# Variants of a minibinder against the UPF0102 protein GCM10007392_12140

The binder covered a surface formed by the target's N-terminal tail, the helix following it, and a charged turn near the C-terminus. The target was the Saccharospirillum UPF0102 protein GCM10007392_12140, and the binder was a 69-residue minibinder with one helix and three strands. All structures and binding changes were computed, not measured.

Target sequence: MVWRPTKGQAAETLAEQWCVQQGWSPITRNFRVKGGEIDLICLDDNTLVFIEVRQRRSERYGGAGASITAAKQRKLIIAAQQFLQGHREHASRPARFDVITLGRDDDLNWIKSAFTAG

Starting binder sequence: QVRDERRAARLIAKAKRELLAVARAEEDTVDDDTVWGQLVNNAGWTYYVVVFQDDDTGDFYFHVVAVRN

The predicted pose of the binder on its target:
């Protein structure tokens, strides 16, 4: 047994490998700027996909992956804009924001285009 | 194809049992943030098999993701 990541690292790795399974190409993980962070950035063909990875802790709260607060959306948008400004090779690509939620026992929920930048 | 899928299922089930045994043996000695994982290869596929422990209930649960090599 050679792999003992943290729960967060495991969730991001599982989500990234799920993206690879879909035929997407990973670009980077944990892209951080002042005011925002993106968990995964991938290419789905020519489309740049900014991905929030969430873990659902409990059914009591209705699942963390179904809803992204307006404040979190703004932080994701800020980080995405900074990424595009710093990576001109991607600046003209269509882009979207997806959410991947890991629940229990292979429960992986993908929400394509979970929100728009406006 | 069907035989490869059945072999993969058996290997994954074996990995789950082994990881669960390790997780139960280690759960009182590792950080709360620890998960237990193993890679399984079969017929050009890599399977990421991971055991998580629920912080609230203490229950163990699994995730498996398959990636073509």
């Amino acid at each position: 047994m050679v792999w003992r990541p943290t729960k967060g690292q495991a969730a991001e790795t599982l989500a990234e490998q799920w993206c690879v399974q879909q035929g997407w190409s990973p670009i980077t993980r944990n892209f951080r700027v002042k005011g925002g962070e993106i968990d995964l950035i991938c290419l789905d063909d020519n489309t740049l996909v900014f991905i929030e990875v969430r873990q659902r802790r409990s059914e009591r709260y209705g699942g963390a992956g179904a809803s992204i607060t307006a404040a979190k959306q703004r932080k994701l948008i800020i980080a995405a804009q900074q990424f595009l400004q710093g990576h001109r090779e991607h600046a003209s690509r269509p882009a979207r924001f997806d959410v991947i939620t890991l629940g229990r026992d292979d429960d992986l929920n993908w929400i394509k285009s979970a929100f728009t930048a406006g | 194809q069907v035989r490869d899928e059945r072999r993969a299922a058996r290997l994954i089930a074996k990995a789950k049992r082994e990881l669960l045994a390790v997780a139960r043996a280690e759960e009182d000695t590792v950080d709360d943030d620890t998960v237990w994982g193993q890679l399984v290869n079969n017929a050009g596929w890599t399977y990421y098999v991971v055991v998580f422990q629920d912080d609230d209930t203490g229950d163990f649960y699994f995730h498996v993701v398959a990636v073509r090599n």

Each variant was built on the best design so far, and mutations were carried forward only where stated.

1. With Val2 to Lys and Phe52 to Thr engineered in, the binder was predicted to be a looser partner. Binder Phe52 had rested against target Lys7, Ala10 and Leu14, whereas binder Val2 had no steady contact. The variant could not be placed reliably, plausibly because threonine could not replace the ring's hydrophobic surface.

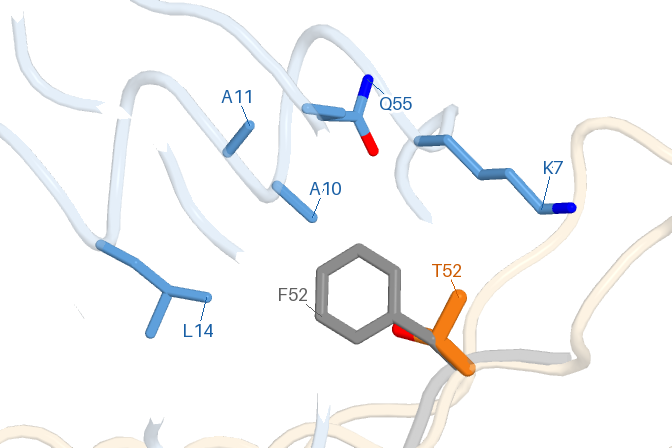
Phe52 to Thr, with the old side chain gray, the new one orange, and target residues including Lys7, Ala10 and Leu14 blue. Throughout, dashed lines are the polar contacts of just the one model drawn; the text counts only contacts that most of the models share.

2. Thr34 to Trp with Gln38 to Trp lowered the computed affinity. Binder Thr34 had only grazed target Pro5 and Lys7, and binder Gln38 target Met1. No dependable complex emerged; two bulky rings may have been hard to accommodate beside the tail.

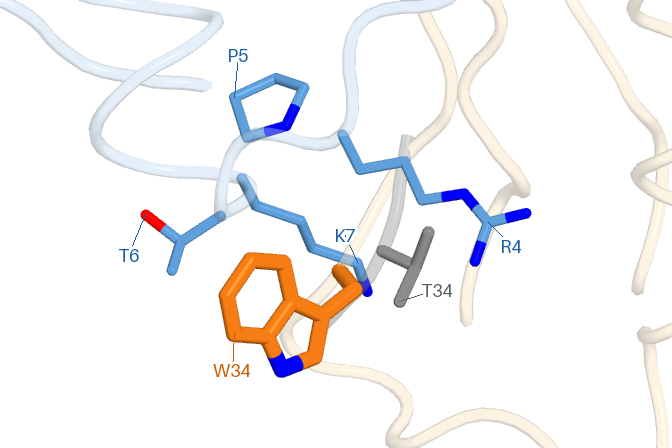
Thr34 to Trp beside target Arg4, Pro5, Thr6 and Lys7.

3. Glu18 to Asp, Asp33 to Ala and Asp55 to Glu together seemed to diminish predicted affinity. Binder Asp33 had touched target Thr6 and hydrogen-bonded to the Lys7 backbone, while binder Asp55 had formed salt bridges with target Lys7 and Arg57. Binder Glu18 had no lasting contact, making the loop mutations likelier causes, though the new binding geometry was uncertain.

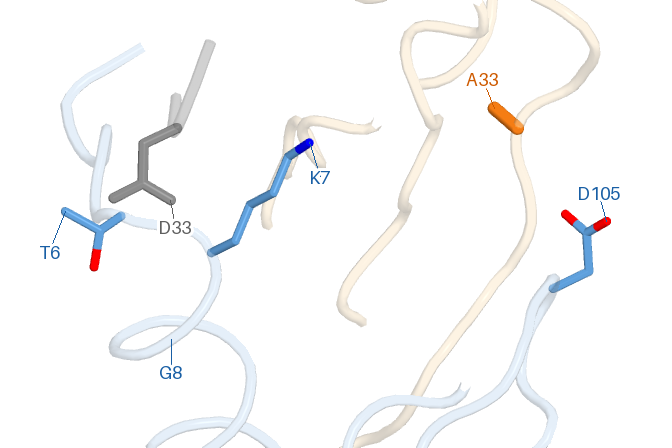
Asp33 to Ala, laid onto the earlier design's pose, near target Thr6 and Lys7.

4. The Gly37 to Tyr variant was expected to keep roughly the affinity of the best design so far. Its backbone hydrogen bond to target Trp3 persisted, and the ring lay against Trp3 and Pro5. Binder Asp56 gained a salt bridge to target Arg60, but binder Val50 lost contact with Trp3, so gains and losses may have cancelled.

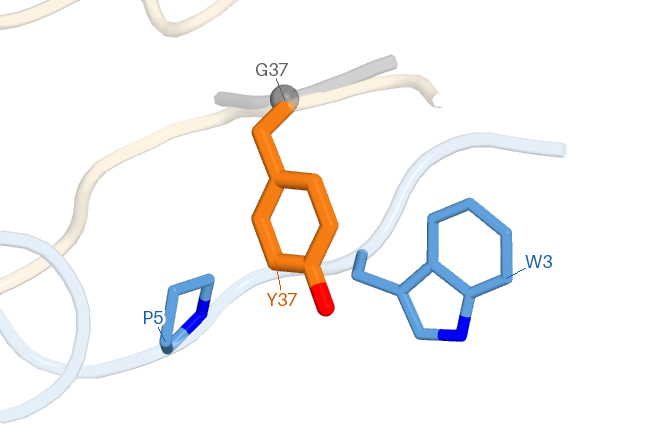
Gly37 to Tyr beside target Trp3 and Pro5.

5. Against the best design so far, His63 to Asp with Val64 to Glu was predicted to give a poorer binder. Binder His63 had nestled among target Leu14, Leu102, Asp106 and Asp107 and hydrogen-bonded to the Gly103 backbone; binder Val64 had bonded to Asp106 through its main chain. No convincing arrangement was found, perhaps because the new carboxylates repelled those aspartates.

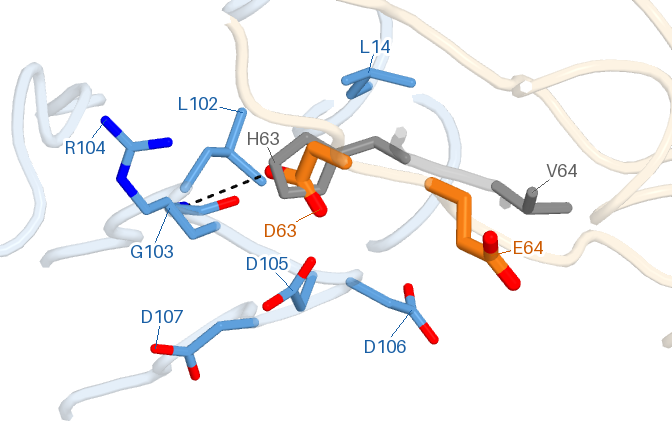
His63 to Asp and Val64 to Glu near target Leu14, Leu102, Asp106 and Asp107.

6. Given Phe60 to Val and Tyr61 to Asp, the model expected diminished binding. Binder Tyr61 had lain against target Arg104, which binder Phe60 only brushed. The complex became uncertain, suggesting that an opposite charge was no substitute for aromatic packing on this arginine, although neither mutation was isolated.

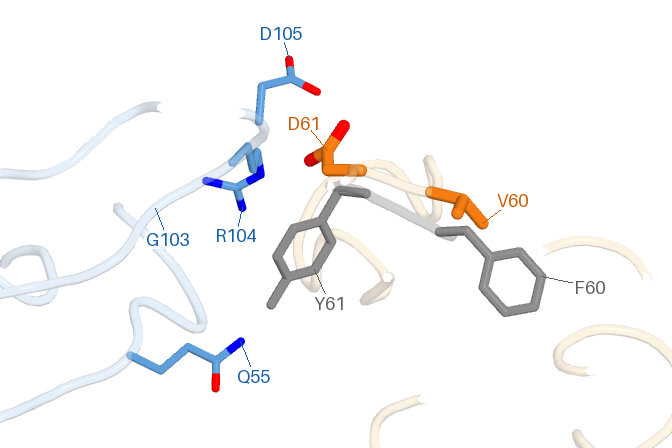
Tyr61 to Asp and Phe60 to Val near target Arg104 and Asp105.

7. With Asp32 to Pro and Gln53 to Ile introduced, the binder was predicted to be a tighter partner, and both were carried forward. Binder position 53 kept its backbone hydrogen bond to target Lys7, whereas position 32 lost its own, and binder Asp33 lost a side-chain bond to the Lys7 backbone. These contacts did not explain the gain; proline may have stiffened the loop.

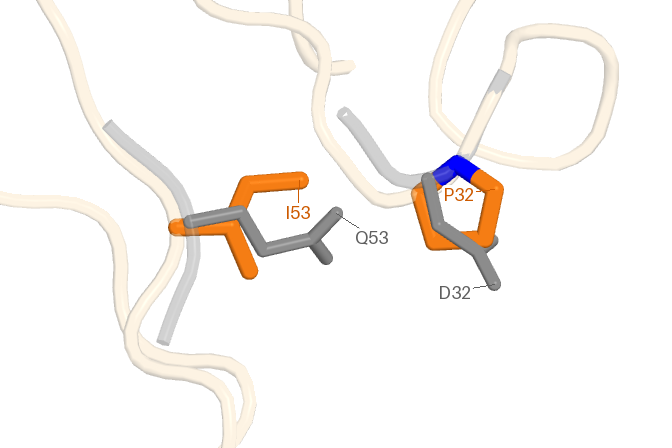
Gln53 to Ile and Asp32 to Pro, with no target residue close enough to be drawn.

8. Gln38 to Tyr with Asp55 to Leu sharply lowered the computed affinity. Binder Gln38 had merely skimmed target Met1 and Trp3, but binder Asp55 had made a salt bridge with target Lys7. Leucine could not supply that charge, one possible reason why no reliable complex formed in the model.

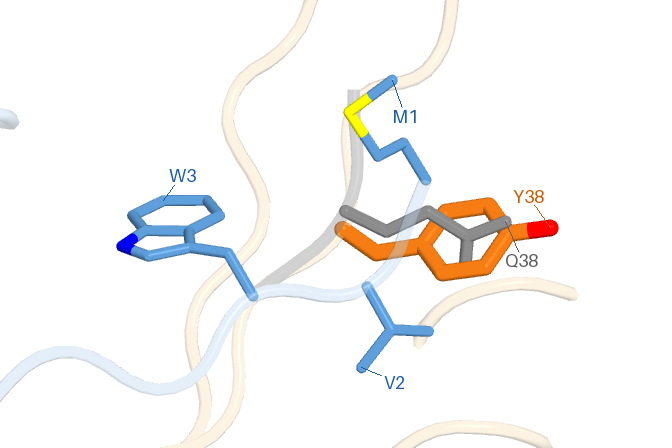
Gln38 to Tyr beside target Met1, Val2 and Trp3.

9. Tyr61 to Asn seemed to diminish predicted affinity greatly. The binder's tyrosine had covered target Arg104 and Asp105, and without it the placement was doubtful. As with the earlier aspartate, a short polar side chain probably lacked the flat surface that suited this turn.

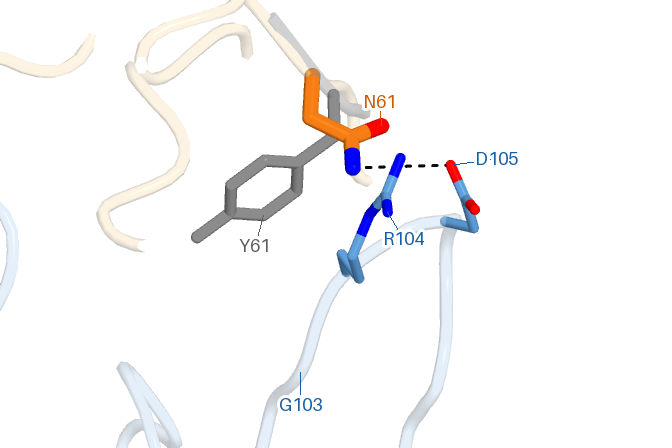
Tyr61 to Asn beside target Gly103, Arg104 and Asp105.

10. The variant combining Asp33 to Phe, Phe60 to Glu and Phe62 to His was expected to lose much of its affinity. Binder Asp33 had paired its backbone with target Lys7, and binder Phe62 with target Asp105 and Asp106; binder Phe60 had no persistent contact. Without a trustworthy complex, the loss could not be assigned among the three.

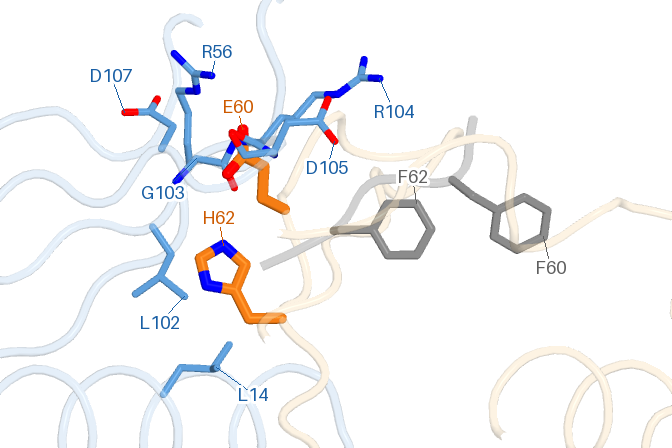
Phe62 to His and Phe60 to Glu, laid onto the earlier design's pose, near target Arg104 and Asp105.

11. Against the best design so far, Asp33 to Tyr was predicted to give a far poorer binder. The aspartate had touched target Lys7 and shared a backbone hydrogen bond with it; the variant had no clear binding mode. All replacements tried here removed a small acidic residue, which may have suited the lysine and the start of the target's helix.

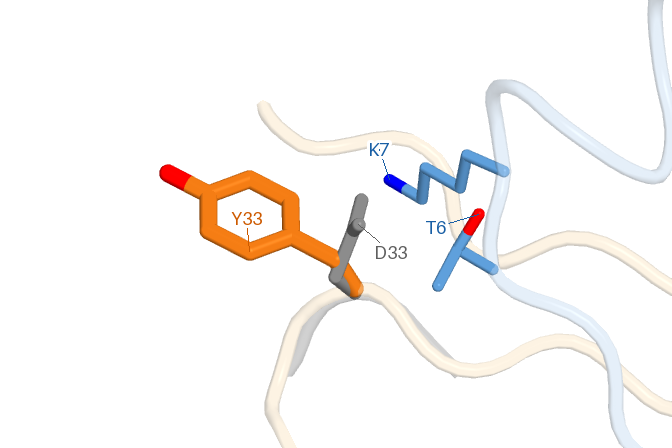
Asp33 to Tyr beside target Thr6 and Lys7.

12. Given Val64 to Arg, the model expected greatly diminished binding and could not settle on a complex. Binder Val64 had contacted target Asp106 only through its backbone, so the contacts did not explain the loss. Valine's preference for strands may have supported that bond better than arginine or the earlier glutamate.

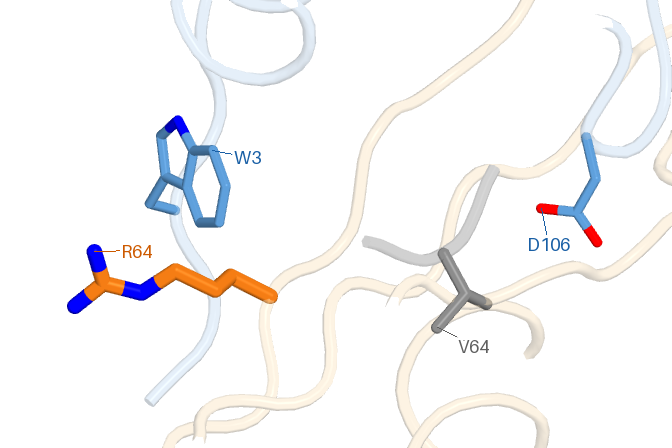
Val64 to Arg, laid onto the earlier design's pose, near target Trp3 and Asp106.

13. With Val35 to Glu and Val64 to Ser engineered in, the binder was predicted to be a far looser partner. Binder Val35 had sat against target Pro5 and Lys7, and binder Val64 had bonded to target Asp106. The new interface was unresolved; a long charged side chain at 35 or a less stable strand at 64 could have been responsible.

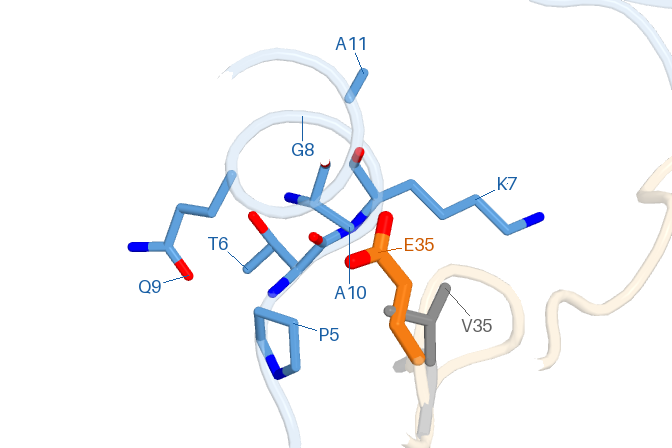
Val35 to Glu, laid onto the earlier design's pose, near target Pro5, Lys7 and Ala10.

14. Phe52 to Tyr steeply lowered the computed affinity. The binder's ring had pressed against target Ala10 and Leu14, and an added hydroxyl left no credible complex. Together with the threonine variant, this suggested a snug nonpolar site with little tolerance for polar groups.

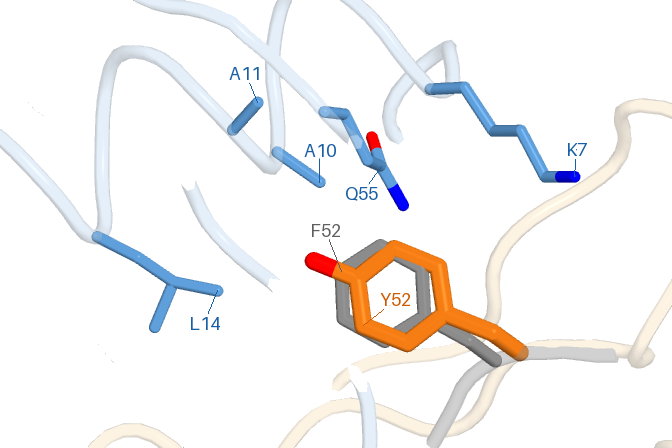
Phe52 to Tyr among target Lys7, Ala10, Ala11, Leu14 and Gln55.

15. Val35 to Ala seemed to enhance predicted affinity greatly, and was carried forward. Alanine kept the backbone bond to target Pro5 and the contact with Lys7, but no longer packed against Pro5. Binder Pro32 gained a backbone hydrogen bond to Lys7, while binder His63 lost a bond to the target Asp106 backbone. The smaller side chain may have let the loop seat better than valine or glutamate allowed.

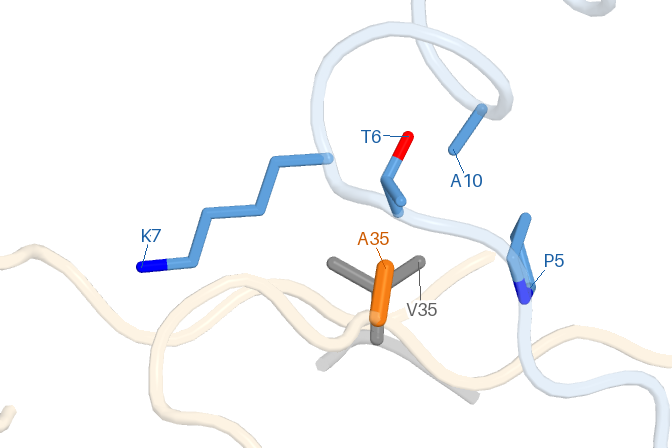
Val35 to Ala beside target Pro5, Thr6, Lys7 and Ala10.

16. The variant combining Val2 to Lys, Ile53 to Gln and Ala66 to Gly was expected to gain affinity, and all three were carried forward. Binder position 2 still lacked a steady contact, and positions 53 and 66 kept their backbone bonds to target Lys7 and Gln21, respectively. Binder Val67 newly touched Gln21, which may have helped, but no single mutation could be credited.

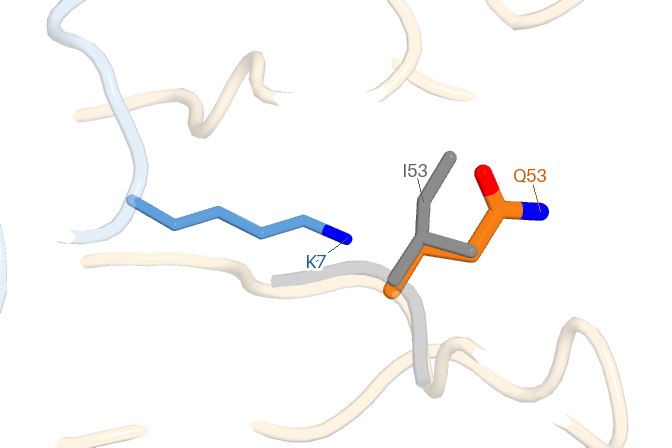
Ile53 to Gln beside target Lys7.

17. Against the best design so far, Trp36 to Asp with Phe62 to His was predicted to give a much poorer binder. Binder Trp36 had leaned on target Val2, and the binder Phe62 backbone had bonded to target Asp105 and Asp106. The variant could not be positioned with confidence, possibly because both strands had lost hydrophobic support.

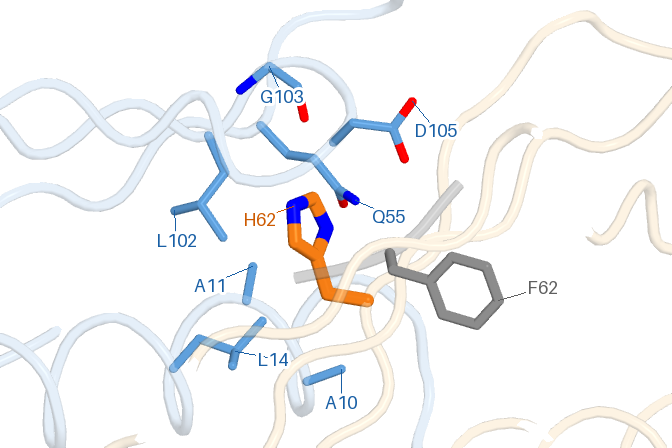
Phe62 to His, laid onto the earlier design's pose, near target Leu14, Leu102 and Asp105.

18. Given Gly66 to Asn, the model expected essentially unaltered binding. Asparagine retained the backbone bond to target Gln21 and added one from its side chain, while binder Asp55 gained a backbone bond to target Arg57. These bonds may have done little more than replace bonds to water.

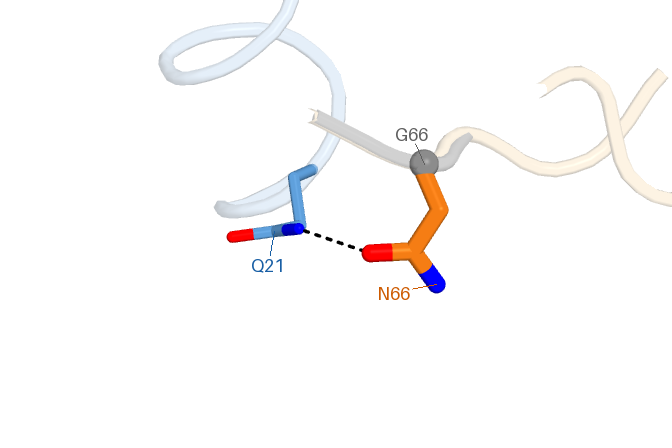
Gly66 to Asn beside target Gln21.

The best design overall was variant 16, predicted to bind far better than the start. It carried Val2 to Lys, Asp32 to Pro, Val35 to Ala and Ala66 to Gly, with position 53 back at glutamine.

Final binder sequence: QKRDERRAARLIAKAKRELLAVARAEEDTVDPDTAWGQLVNNAGWTYYVVVFQDDDTGDFYFHVVGVRN

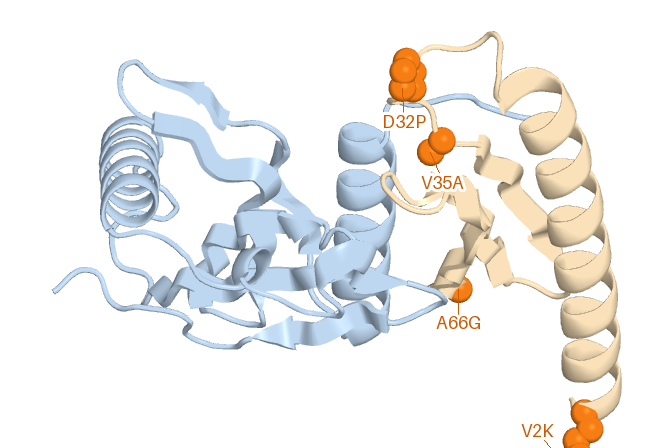
The final complex, with the target pale blue, the binder pale orange, and side chains differing from the start as orange spheres.

The predictions favored a binder that made backbone hydrogen bonds to both the target's tail and its Asp105–Asp106 turn. On the binder, single mutations supported a small alanine at 35, aspartate at 33, phenylalanine at 52 against target Ala10 and Leu14, an aromatic tyrosine at 61 over target Arg104, and strand-forming valine at 64. Combined mutations gave weaker support to binder Pro32, Trp36, Phe62 and His63, and to Asp55 facing target Lys7 and Arg57. Binder positions 37 and 66 tolerated larger side chains without clear benefit. The predictions disfavored bulky residues at binder positions 33 to 35, polar replacements for the interface aromatics and, less certainly, negative charge facing the target's aspartates.